Engineer: How does a small protein grip a site that mixes exposed backbone, greasy side chains and charges? The target is a DUF2793 domain-containing protein from Altericroceibacterium, and our partner for it is a 68-residue minibinder.

Target sequence: MARPPITNPAAYVSPMAVAFGDVDNKALTVTAETPLPVSIHAEAATTAALDGTLSEDGSSAAFSATSGRAVWLTLAGEWTGQAKLQRSTDGIIWRDITLAGEPWGQFSRNICEQIITESEGGAYYRLSAEVLSGTIAFRIAQ

Starting binder: HVNIEVYKLGEDEYKVILEDKKGKKTEKYVKSHYEILSAAVKLLMENEVDGALPIIQSLEALLDANFN

Here is the predicted structure of the unmutated complex.
């Protein structure tokens, strides 16, 4: 089950090393600069990007996602409010996305981020927003 | 650079630390290794960290390797 800890509490190991122990032990180190994405058989995107704007509360059209590719969300423009990516398996019932049981894919700022990798297939994504001011320009793509 | 660090403080105690680009650290404590990923997600979202998905994916892989 658990791996033995690295017992040097003052030492920092390179990324990908694991240490467990007291508060001075470093258990895991993960950095944004060295994520290790593996893309062995990446395919060109098969679904056209969904671009649009939202100037009031509402939702975008559905973006049809293929399995095995990250869903990218771009939010741009001058706006305030909250925008969130939602997922559906039937295009009718839409659910907020969670990751490890926590709300995920919700923003009150401009971004260009991969949000989730669709693993099941046959799923749709949309942007749902509360727009307090301005206009959100958005893009959903793979 | 943004970092997530995880320390085991005891059998049922873990500390999860987010260090932002300015070196500021924020932390959460959890009682089980099953809660580590959730704590990291909360930290990343609460601090509006860009590029959060690759960080969480990397952490998930390390947790699987260490607790599998």
């Amino acid at each position: 089950m658990a791996r033995p800890p690295i017992t040097n509490p003052a030492a920092y190991v390179s990324p990908m090393a694991v240490a467990f122990g007291d508060v001075d032990n470093k258990a895991l180190t993960v950095t944004a600069e060295t994520p290790l994405p593996v893309s062995i058989h990446a395919e060109a995107a098969t679904t056209a990007a969904l671009d649009g704007t939202l100037s009031e509360d509402g939702s975008s059209a559905a973006f049809s996602a293929t399995s095995g590719r990250a869903v990218w969300l771009t939010l741009a423009g001058e706006w305030t409010g909250q925008a969130k990516l939602q997922r559906s398996t039937d295009g009718i019932i839409w659910r907020d996305i969670t990751l490890a049981g926590e709300p995920w894919g919700q923003f009150s700022r401009n971004i260009c981020e991969q949000i989730i990798t669709e693993s099941e297939g046959g799923a749709y994504y949309r942007l749902s927003a509360e727009v307090l001011s301005g206009t959100i320009a958005f893009r959903i793509a793979q | 650079h943004v970092n997530i660090e995880v320390y085991k403080l005891g059998e049922d105690e873990y500390k999860v630390i987010l260090e932002d680009k300015k070196g500021k650290k924020t932390e959460k404590y959890v009682k089980s290794h099953y809660e580590i990923l959730s704590a990291a997600v909360k930290l990343l979202m609460e601090n509006e960290v860009d590029g959060a998905l690759p960080i969480i994916q990397s952490l998930e892989a390390l947790l699987d390797a260490n607790f599998n």

Analyst: All structures and binding changes here are computed, not measured. The binder's first strand pairs with the target's backbone at Leu28, Val30 and Ala32. Its helices cover the target's Leu99 and Trp104, and the loop between them meets the target's Arg109. Each candidate is compared with the template, the best design so far.

Engineer: Would a candidate with tryptophan in place of Leu37 and methionine in place of Phe67 be preferred over the template?

Analyst: No, the template is predicted to bind far better. Leu37 rests on the target's Ala100 and Phe67 on its Phe20, but the candidate has no reliable pose. Tryptophan may be too bulky, or the aromatic pairing may be missed.

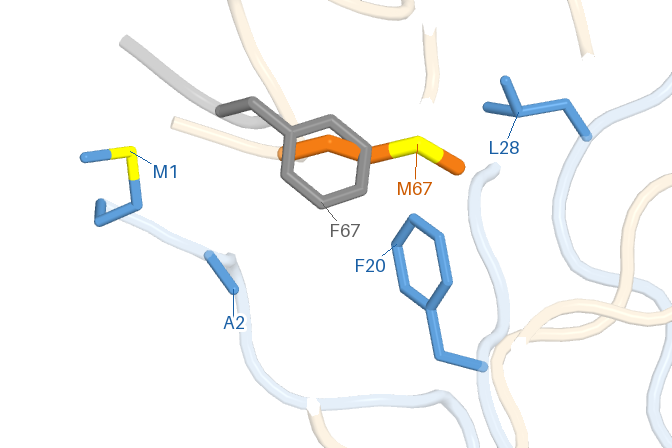
Methionine in place of Phe67, overlaid on the earlier pose near target Phe20 and Leu28, with the old side chain gray, the new orange and target residues blue. Here and below, any dashes link polar atoms that lie close in one sampled model; the text counts only contacts that most of the models share.

Engineer: How does binding shift, if at all, with leucine in place of Lys8 and lysine in place of Leu62?

Analyst: Predicted binding hardly shifts, so the template stays. Position 8 loses a backbone hydrogen bond to the target's Gly21. Lys62 lies against the target's Leu28 and Val30 rather than Val18 and Leu28, its long hydrocarbon stem perhaps standing in for leucine.

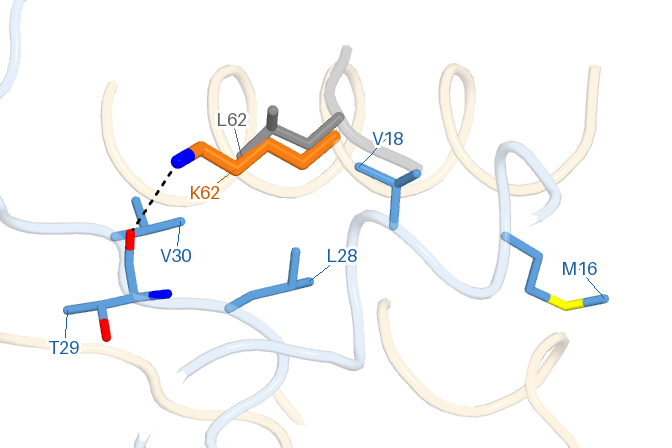
Lysine in place of Leu62, with target Val18, Leu28 and Val30.

Engineer: Describe the change in predicted affinity with tyrosine in place of Val49 and aspartate in place of Asn68.

Analyst: Predicted affinity falls steeply, and the binder's placement becomes uncertain. Val49 only grazes the target's Arg109 and Asn68 has no lasting contact, so the contacts don't explain this.

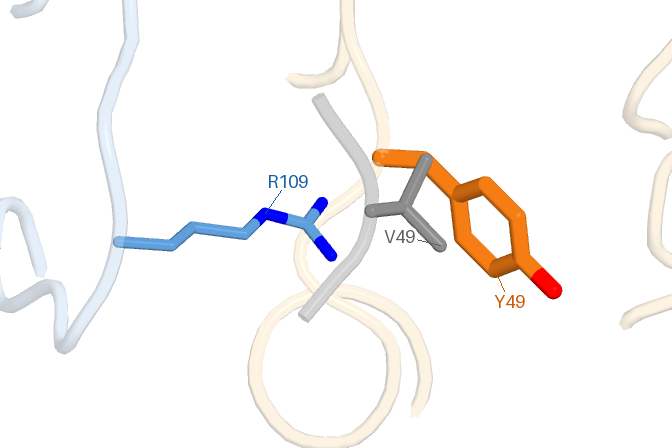
Tyrosine in place of Val49, with target Arg109.

Engineer: Would threonine in place of Ser58 and tyrosine in place of Leu62 engage the target better?

Analyst: No, neither design is predicted to bind better. Thr58, with its added methyl, sits on the target's Val30, which serine only brushes. Tyr62 trades the target's Leu28 for Ile6 and Met16 while keeping Val18. The pose moves and the binder's Phe67 leaves the target's Phe20, so gains and losses may cancel.

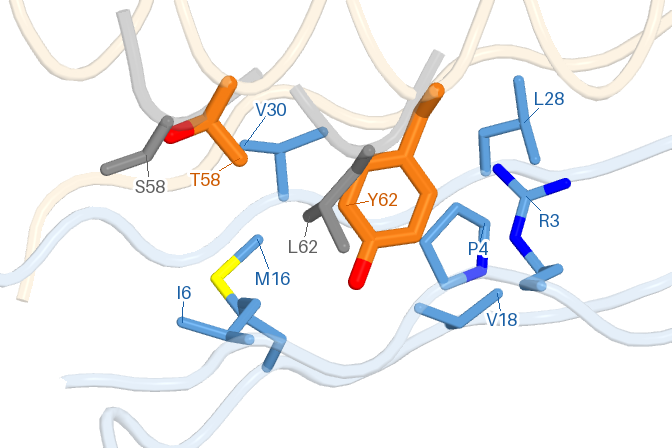
Tyrosine in place of Leu62 and threonine in place of Ser58, with target Ile6, Met16, Val18 and Val30.

Engineer: What happens to binding with tyrosine in place of both Leu9 and Phe67?

Analyst: It stays about level in the prediction. Leu9 touches the target's Val23 and Phe67 its Phe20, whereas neither tyrosine holds a steady contact. Both original contacts therefore look dispensable.

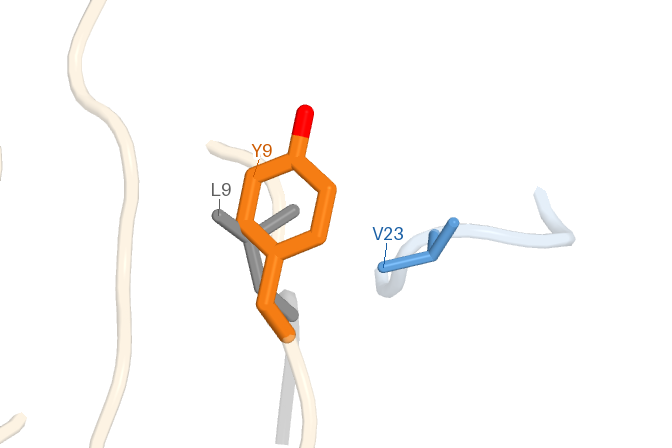
Tyrosine in place of Leu9, with the old binder overlaid on the new pose near target Val23.

Engineer: How does predicted affinity respond to histidine in place of Ile4 and phenylalanine in place of Glu5?

Analyst: It drops sharply, with no dependable pose. Ile4 pairs its backbone with the target's Val30, while Glu5 skims its Leu28. Histidine has the same backbone groups, but losing a branched, strand-favoring side chain may unsettle the pairing. The phenylalanine could also contribute.

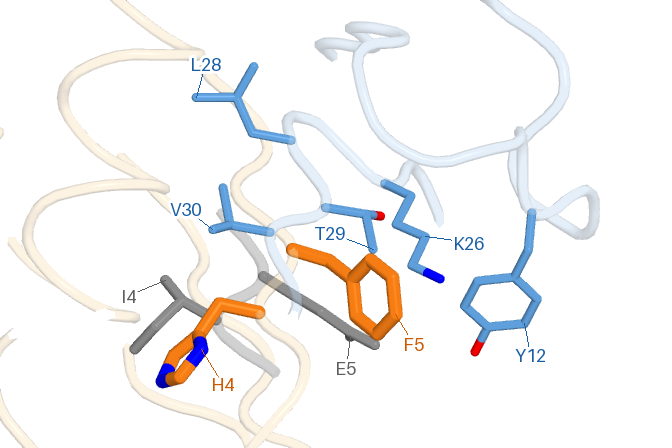
Histidine in place of Ile4 and phenylalanine in place of Glu5, overlaid on the earlier pose near target Leu28, Thr29 and Val30.

Engineer: Would serine in place of Val2 and threonine in place of Glu48 beat the template?

Analyst: No, predicted binding is far weaker, and the model cannot place the binder with confidence. Val2 pairs with the target's Ala32, and Glu48 lies against its Arg109, hydrogen-bonding through the backbone. Serine may loosen the strand, while threonine removes a negative charge beside arginine.

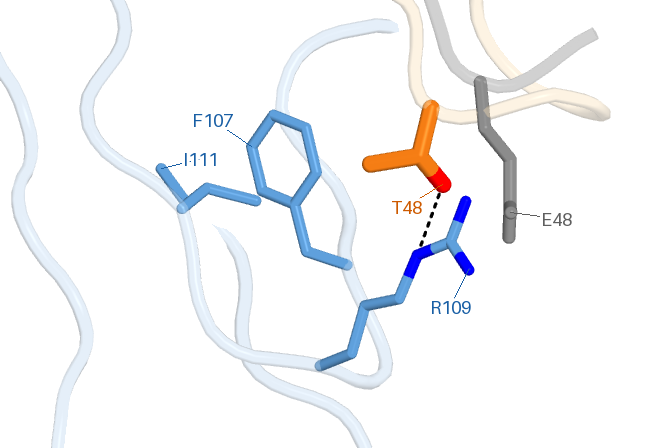
Threonine in place of Glu48, with target Phe107, Arg109 and Ile111.

Engineer: Does binding shift with tyrosine in place of Val41 and valine in place of Ile55?

Analyst: It shifts far downward in the prediction, leaving no trustworthy pose. Val41 nestles among the target's Leu99, Glu102 and Trp104, where tyrosine may not fit. Ile55 covers the target's Val30 and Ala32, where the shorter valine may leave a gap.

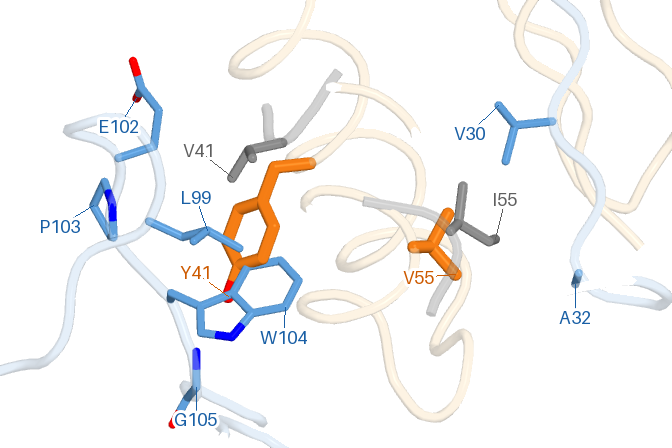
Tyrosine in place of Val41 and valine in place of Ile55, overlaid on the earlier pose near target Val30, Ala32, Leu99 and Trp104.

Engineer: Describe the predicted effect of aspartate in place of Glu48 and tyrosine in place of Leu53.

Analyst: Predicted affinity rises, and this candidate becomes the template. Asp48 forms a salt bridge with the target's Arg109, where glutamate offers a backbone hydrogen bond. Tyr53 keeps leucine's contacts with the target's Trp104, Gln114, Ile115 and Ile116, adds Leu99, and hydrogen-bonds to the backbone of Thr117. A ring tipped with a hydroxyl seems suited to a greasy patch ending in exposed backbone, though the two substitutions arrive together.

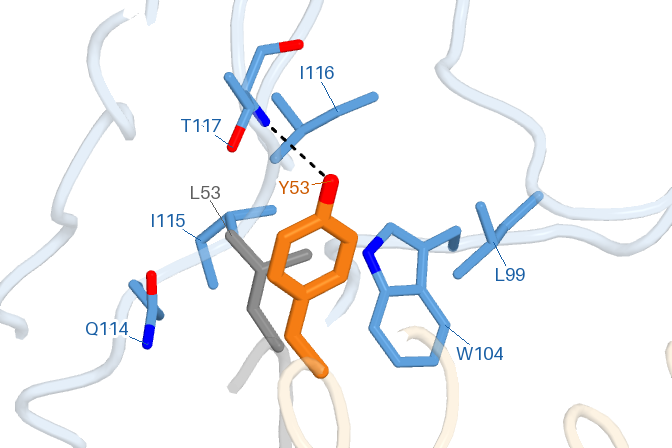
Tyrosine in place of Leu53, with target Leu99, Trp104, Ile116 and Thr117.

Engineer: Would glutamine in place of Tyr34 and glutamate in place of Asp48 be preferred?

Analyst: No, predicted binding is about equal, so Tyr34 and Asp48 stay. Neither residue at 34 holds a contact. The pose moves, and Glu48 swaps the salt bridge with the target's Arg109 for the backbone hydrogen bond. Either acid seems to serve, which points to Tyr53 as the likelier source of the previous gain.

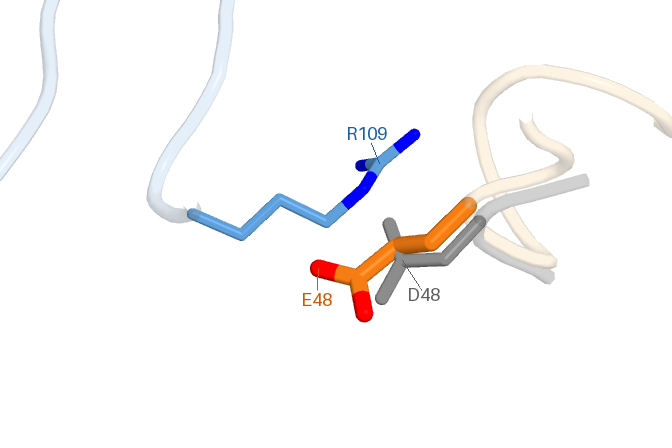
Glutamate in place of Asp48, with target Arg109.

Engineer: Which way does binding go, if either, with glutamate in place of Asp50 and tyrosine in place of Leu62?

Analyst: Downward, according to the prediction. Asp50 forms a salt bridge with the target's Arg109, despite the like charge of its Glu113 nearby, and the longer Glu50 scarcely meets either. Tyr62 moves from the target's Val18 to Ala19 and Phe20, bonding to the latter's backbone, while the binder's Asn66 loses Phe20 as the pose shifts. Since an earlier candidate tolerates Tyr62, the lost salt bridge is the stronger suspect.

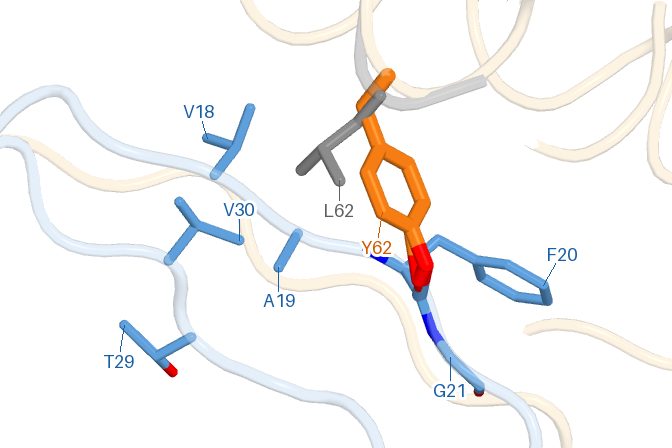
Tyrosine in place of Leu62, with target Val18, Ala19 and Phe20.

Engineer: What is the change in predicted affinity with leucine in place of Val41 and glutamine in place of Met45?

Analyst: Predicted affinity climbs, and both substitutions enter the template. Leu41 keeps the target's Leu99 and Trp104 but leaves Glu102. Like methionine, Gln45 lies on the target's Trp104, and its amide turns simple contact with Pro103 into a backbone hydrogen bond. The pose adjusts, costing Ser38 its hydrogen bond to the target's Glu102, Tyr53 its contact with Trp104, and Asn66 its contact with Phe20. The new bond and leucine's fit may outweigh those losses, but their shares are unknown.

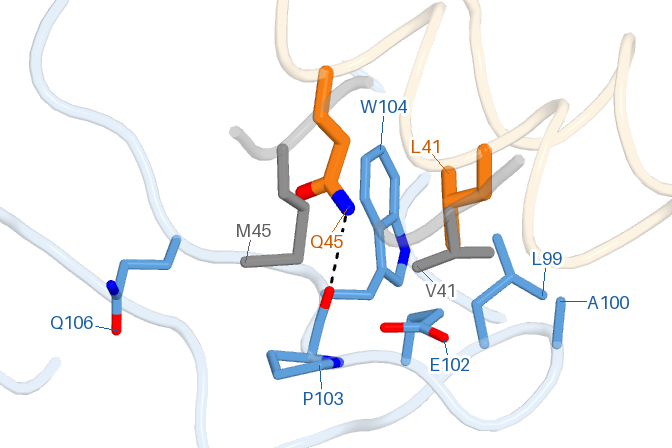
Leucine in place of Val41 and glutamine in place of Met45, with target Leu99, Pro103 and Trp104.

Engineer: Would isoleucine in place of Leu41 and leucine in place of Tyr53 be favored over the template?

Analyst: No, the template is expected to bind far better, and the candidate finds no convincing pose. Leucine cannot make Tyr53's hydrogen bond to the target's Thr117, and isoleucine may fit differently against its Leu99 and Trp104. Yet the starting binder docks with Leu53 and the similarly branched Val41, so the contacts don't explain a loss this large.

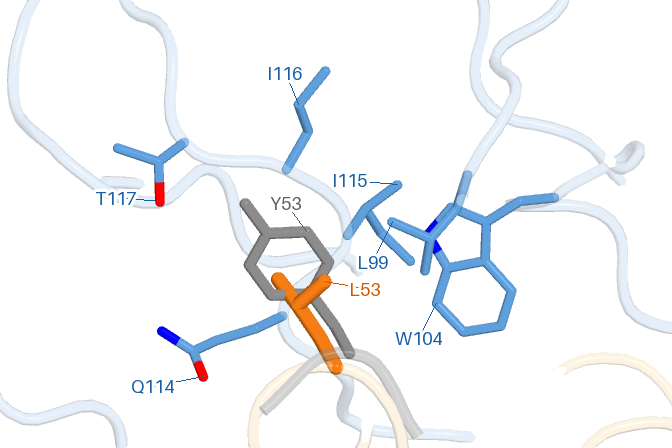
Leucine in place of Tyr53, overlaid on the earlier pose near target Leu99, Ile116 and Thr117.

Engineer: How does binding shift, if at all, with tyrosine in place of Glu5 and glutamine in place of Tyr53?

Analyst: Predicted binding shifts far downward, and the pose is unresolved. Glu5 only brushes the target's Leu28 and Thr29, but Tyr53 covers its Leu99, Ile115 and Ile116. Glutamine can hydrogen-bond, yet probably lacks the nonpolar surface for that patch. An aromatic residue at 5 may also hurt.

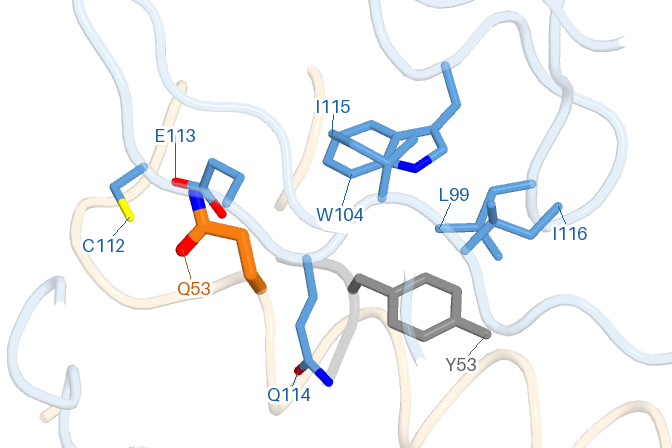
Glutamine in place of Tyr53, overlaid on the earlier pose near target Leu99, Ile115 and Ile116.

Engineer: Describe what tyrosine in place of Gly10 and valine in place of Leu62 do to predicted affinity.

Analyst: It holds about steady, and the template stays. Gly10 grazes the target's Val23, and Tyr10 finds no lasting partner. Leu62 now only skims the target's Thr29 and Val30, while Val62 meets its Phe20 in a shifted pose. Such changing partners suggest a loosely held region.

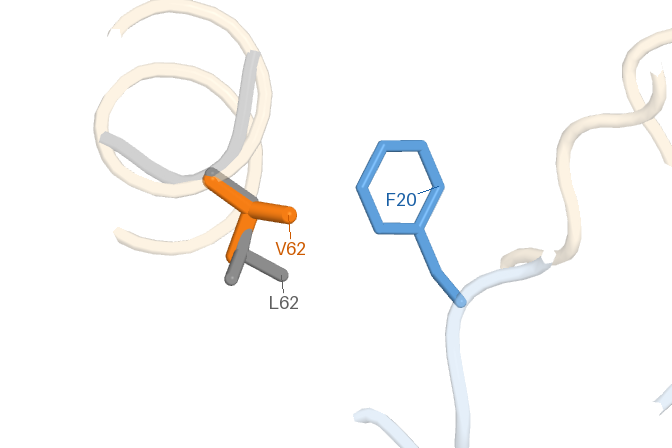
Valine in place of Leu62, with the old binder overlaid on the new pose near target Phe20.

Engineer: Would threonine in place of Val6 and arginine in place of Lys8 engage the target better?

Analyst: No, modelled binding is much weaker, with no credible pose. Val6 both pairs with and leans on the target's Leu28, whereas Lys8 hardly reaches its Val23 and Asp24. Threonine has valine's shape but puts a hydroxyl into a greasy contact. That seems the likelier cost, since arginine preserves lysine's charge.

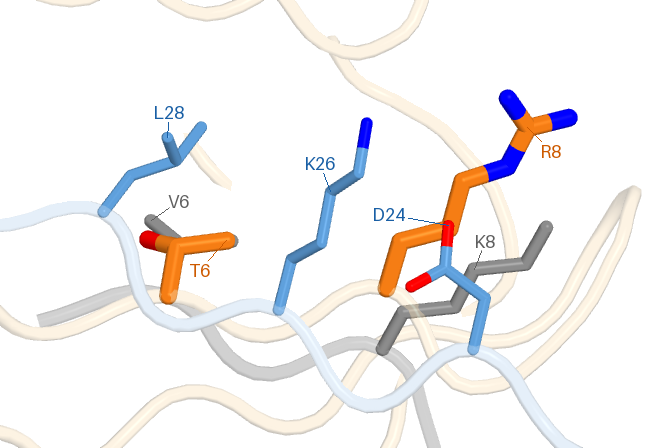
Threonine in place of Val6 and arginine in place of Lys8, overlaid on the earlier pose near target Asp24, Lys26 and Leu28.

Engineer: Is there any shift with aspartate in place of Tyr7 and asparagine in place of Tyr53?

Analyst: Predicted binding moves steeply downward, and no pose is dependable. Tyr7 has only glancing contact with the target's Asn25 and Lys26, though aspartate is a poor strand former. Asn53 is probably too short and polar to cover the target's Ile116 and reach Thr117 as tyrosine does.

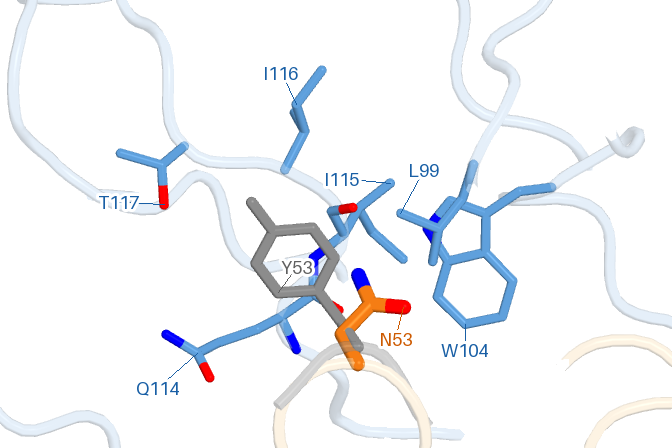
Asparagine in place of Tyr53, overlaid on the earlier pose near target Leu99, Ile116 and Thr117.

Engineer: How does predicted affinity change with leucine in place of Gln45 and valine in place of Ile56?

Analyst: It falls a long way, and the binder's position is uncertain. Leucine cannot make Gln45's hydrogen bond to the target's Pro103, but neither can the original methionine, so branching may matter too. Valine may also fall short of the target's Leu99, which Ile56 touches.

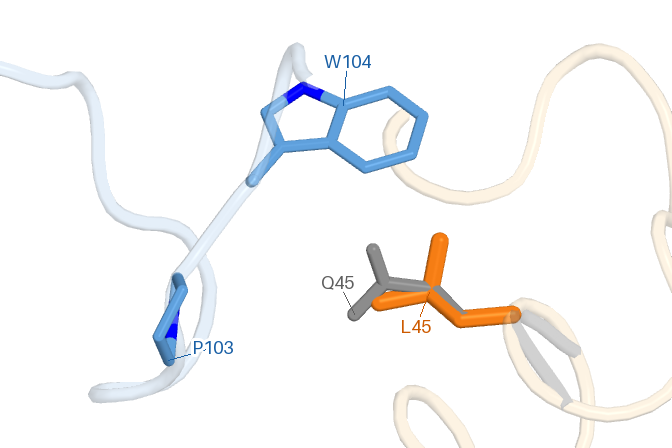
Leucine in place of Gln45, overlaid on the earlier pose near target Pro103 and Trp104.

Engineer: Which design comes out best?

Analyst: The template carrying Leu41, Gln45, Asp48 and Tyr53. It is predicted to bind far better than the starting binder, with a confidently modelled interface.

Final binder: HVNIEVYKLGEDEYKVILEDKKGKKTEKYVKSHYEILSAALKLLQENDVDGAYPIIQSLEALLDANFN

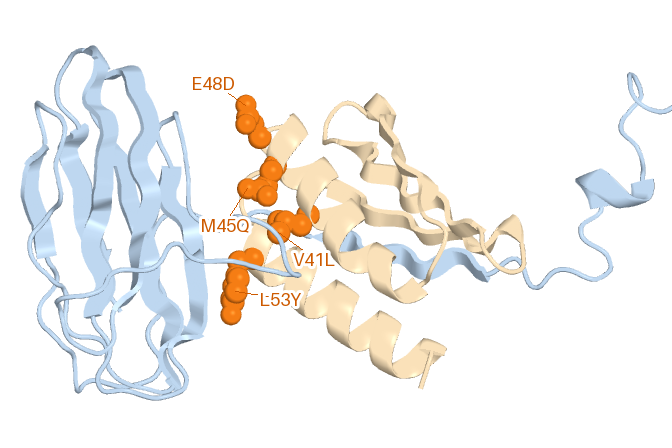
The whole final complex, with the target pale blue, the binder pale orange and side chains that differ from the start as orange spheres.

Engineer: What does this target want from a binder?

Analyst: The predictions favor a strand with branched, nonpolar Val2, Ile4 and Val6 paired against the target's Ala32, Val30 and Leu28. They favor leucine at binder position 41 against the target's Leu99 and Trp104, and isoleucines at 55 and 56 against its Ala32 and Leu99. Tyr53 and Gln45 each combine packing with a hydrogen bond to target backbone, at Thr117 and Pro103 respectively. The target's Arg109 appears to want either acid at 48 and the short aspartate at 50. Binder positions 9 and 62 look permissive.

Because the substitutions come in pairs, the warnings are tentative. The predictions argue against polar replacements at 2, 4 and 6, large rings at 37, 41 and 49, shorter side chains at 55 and 56, and giving up the tyrosine at 53.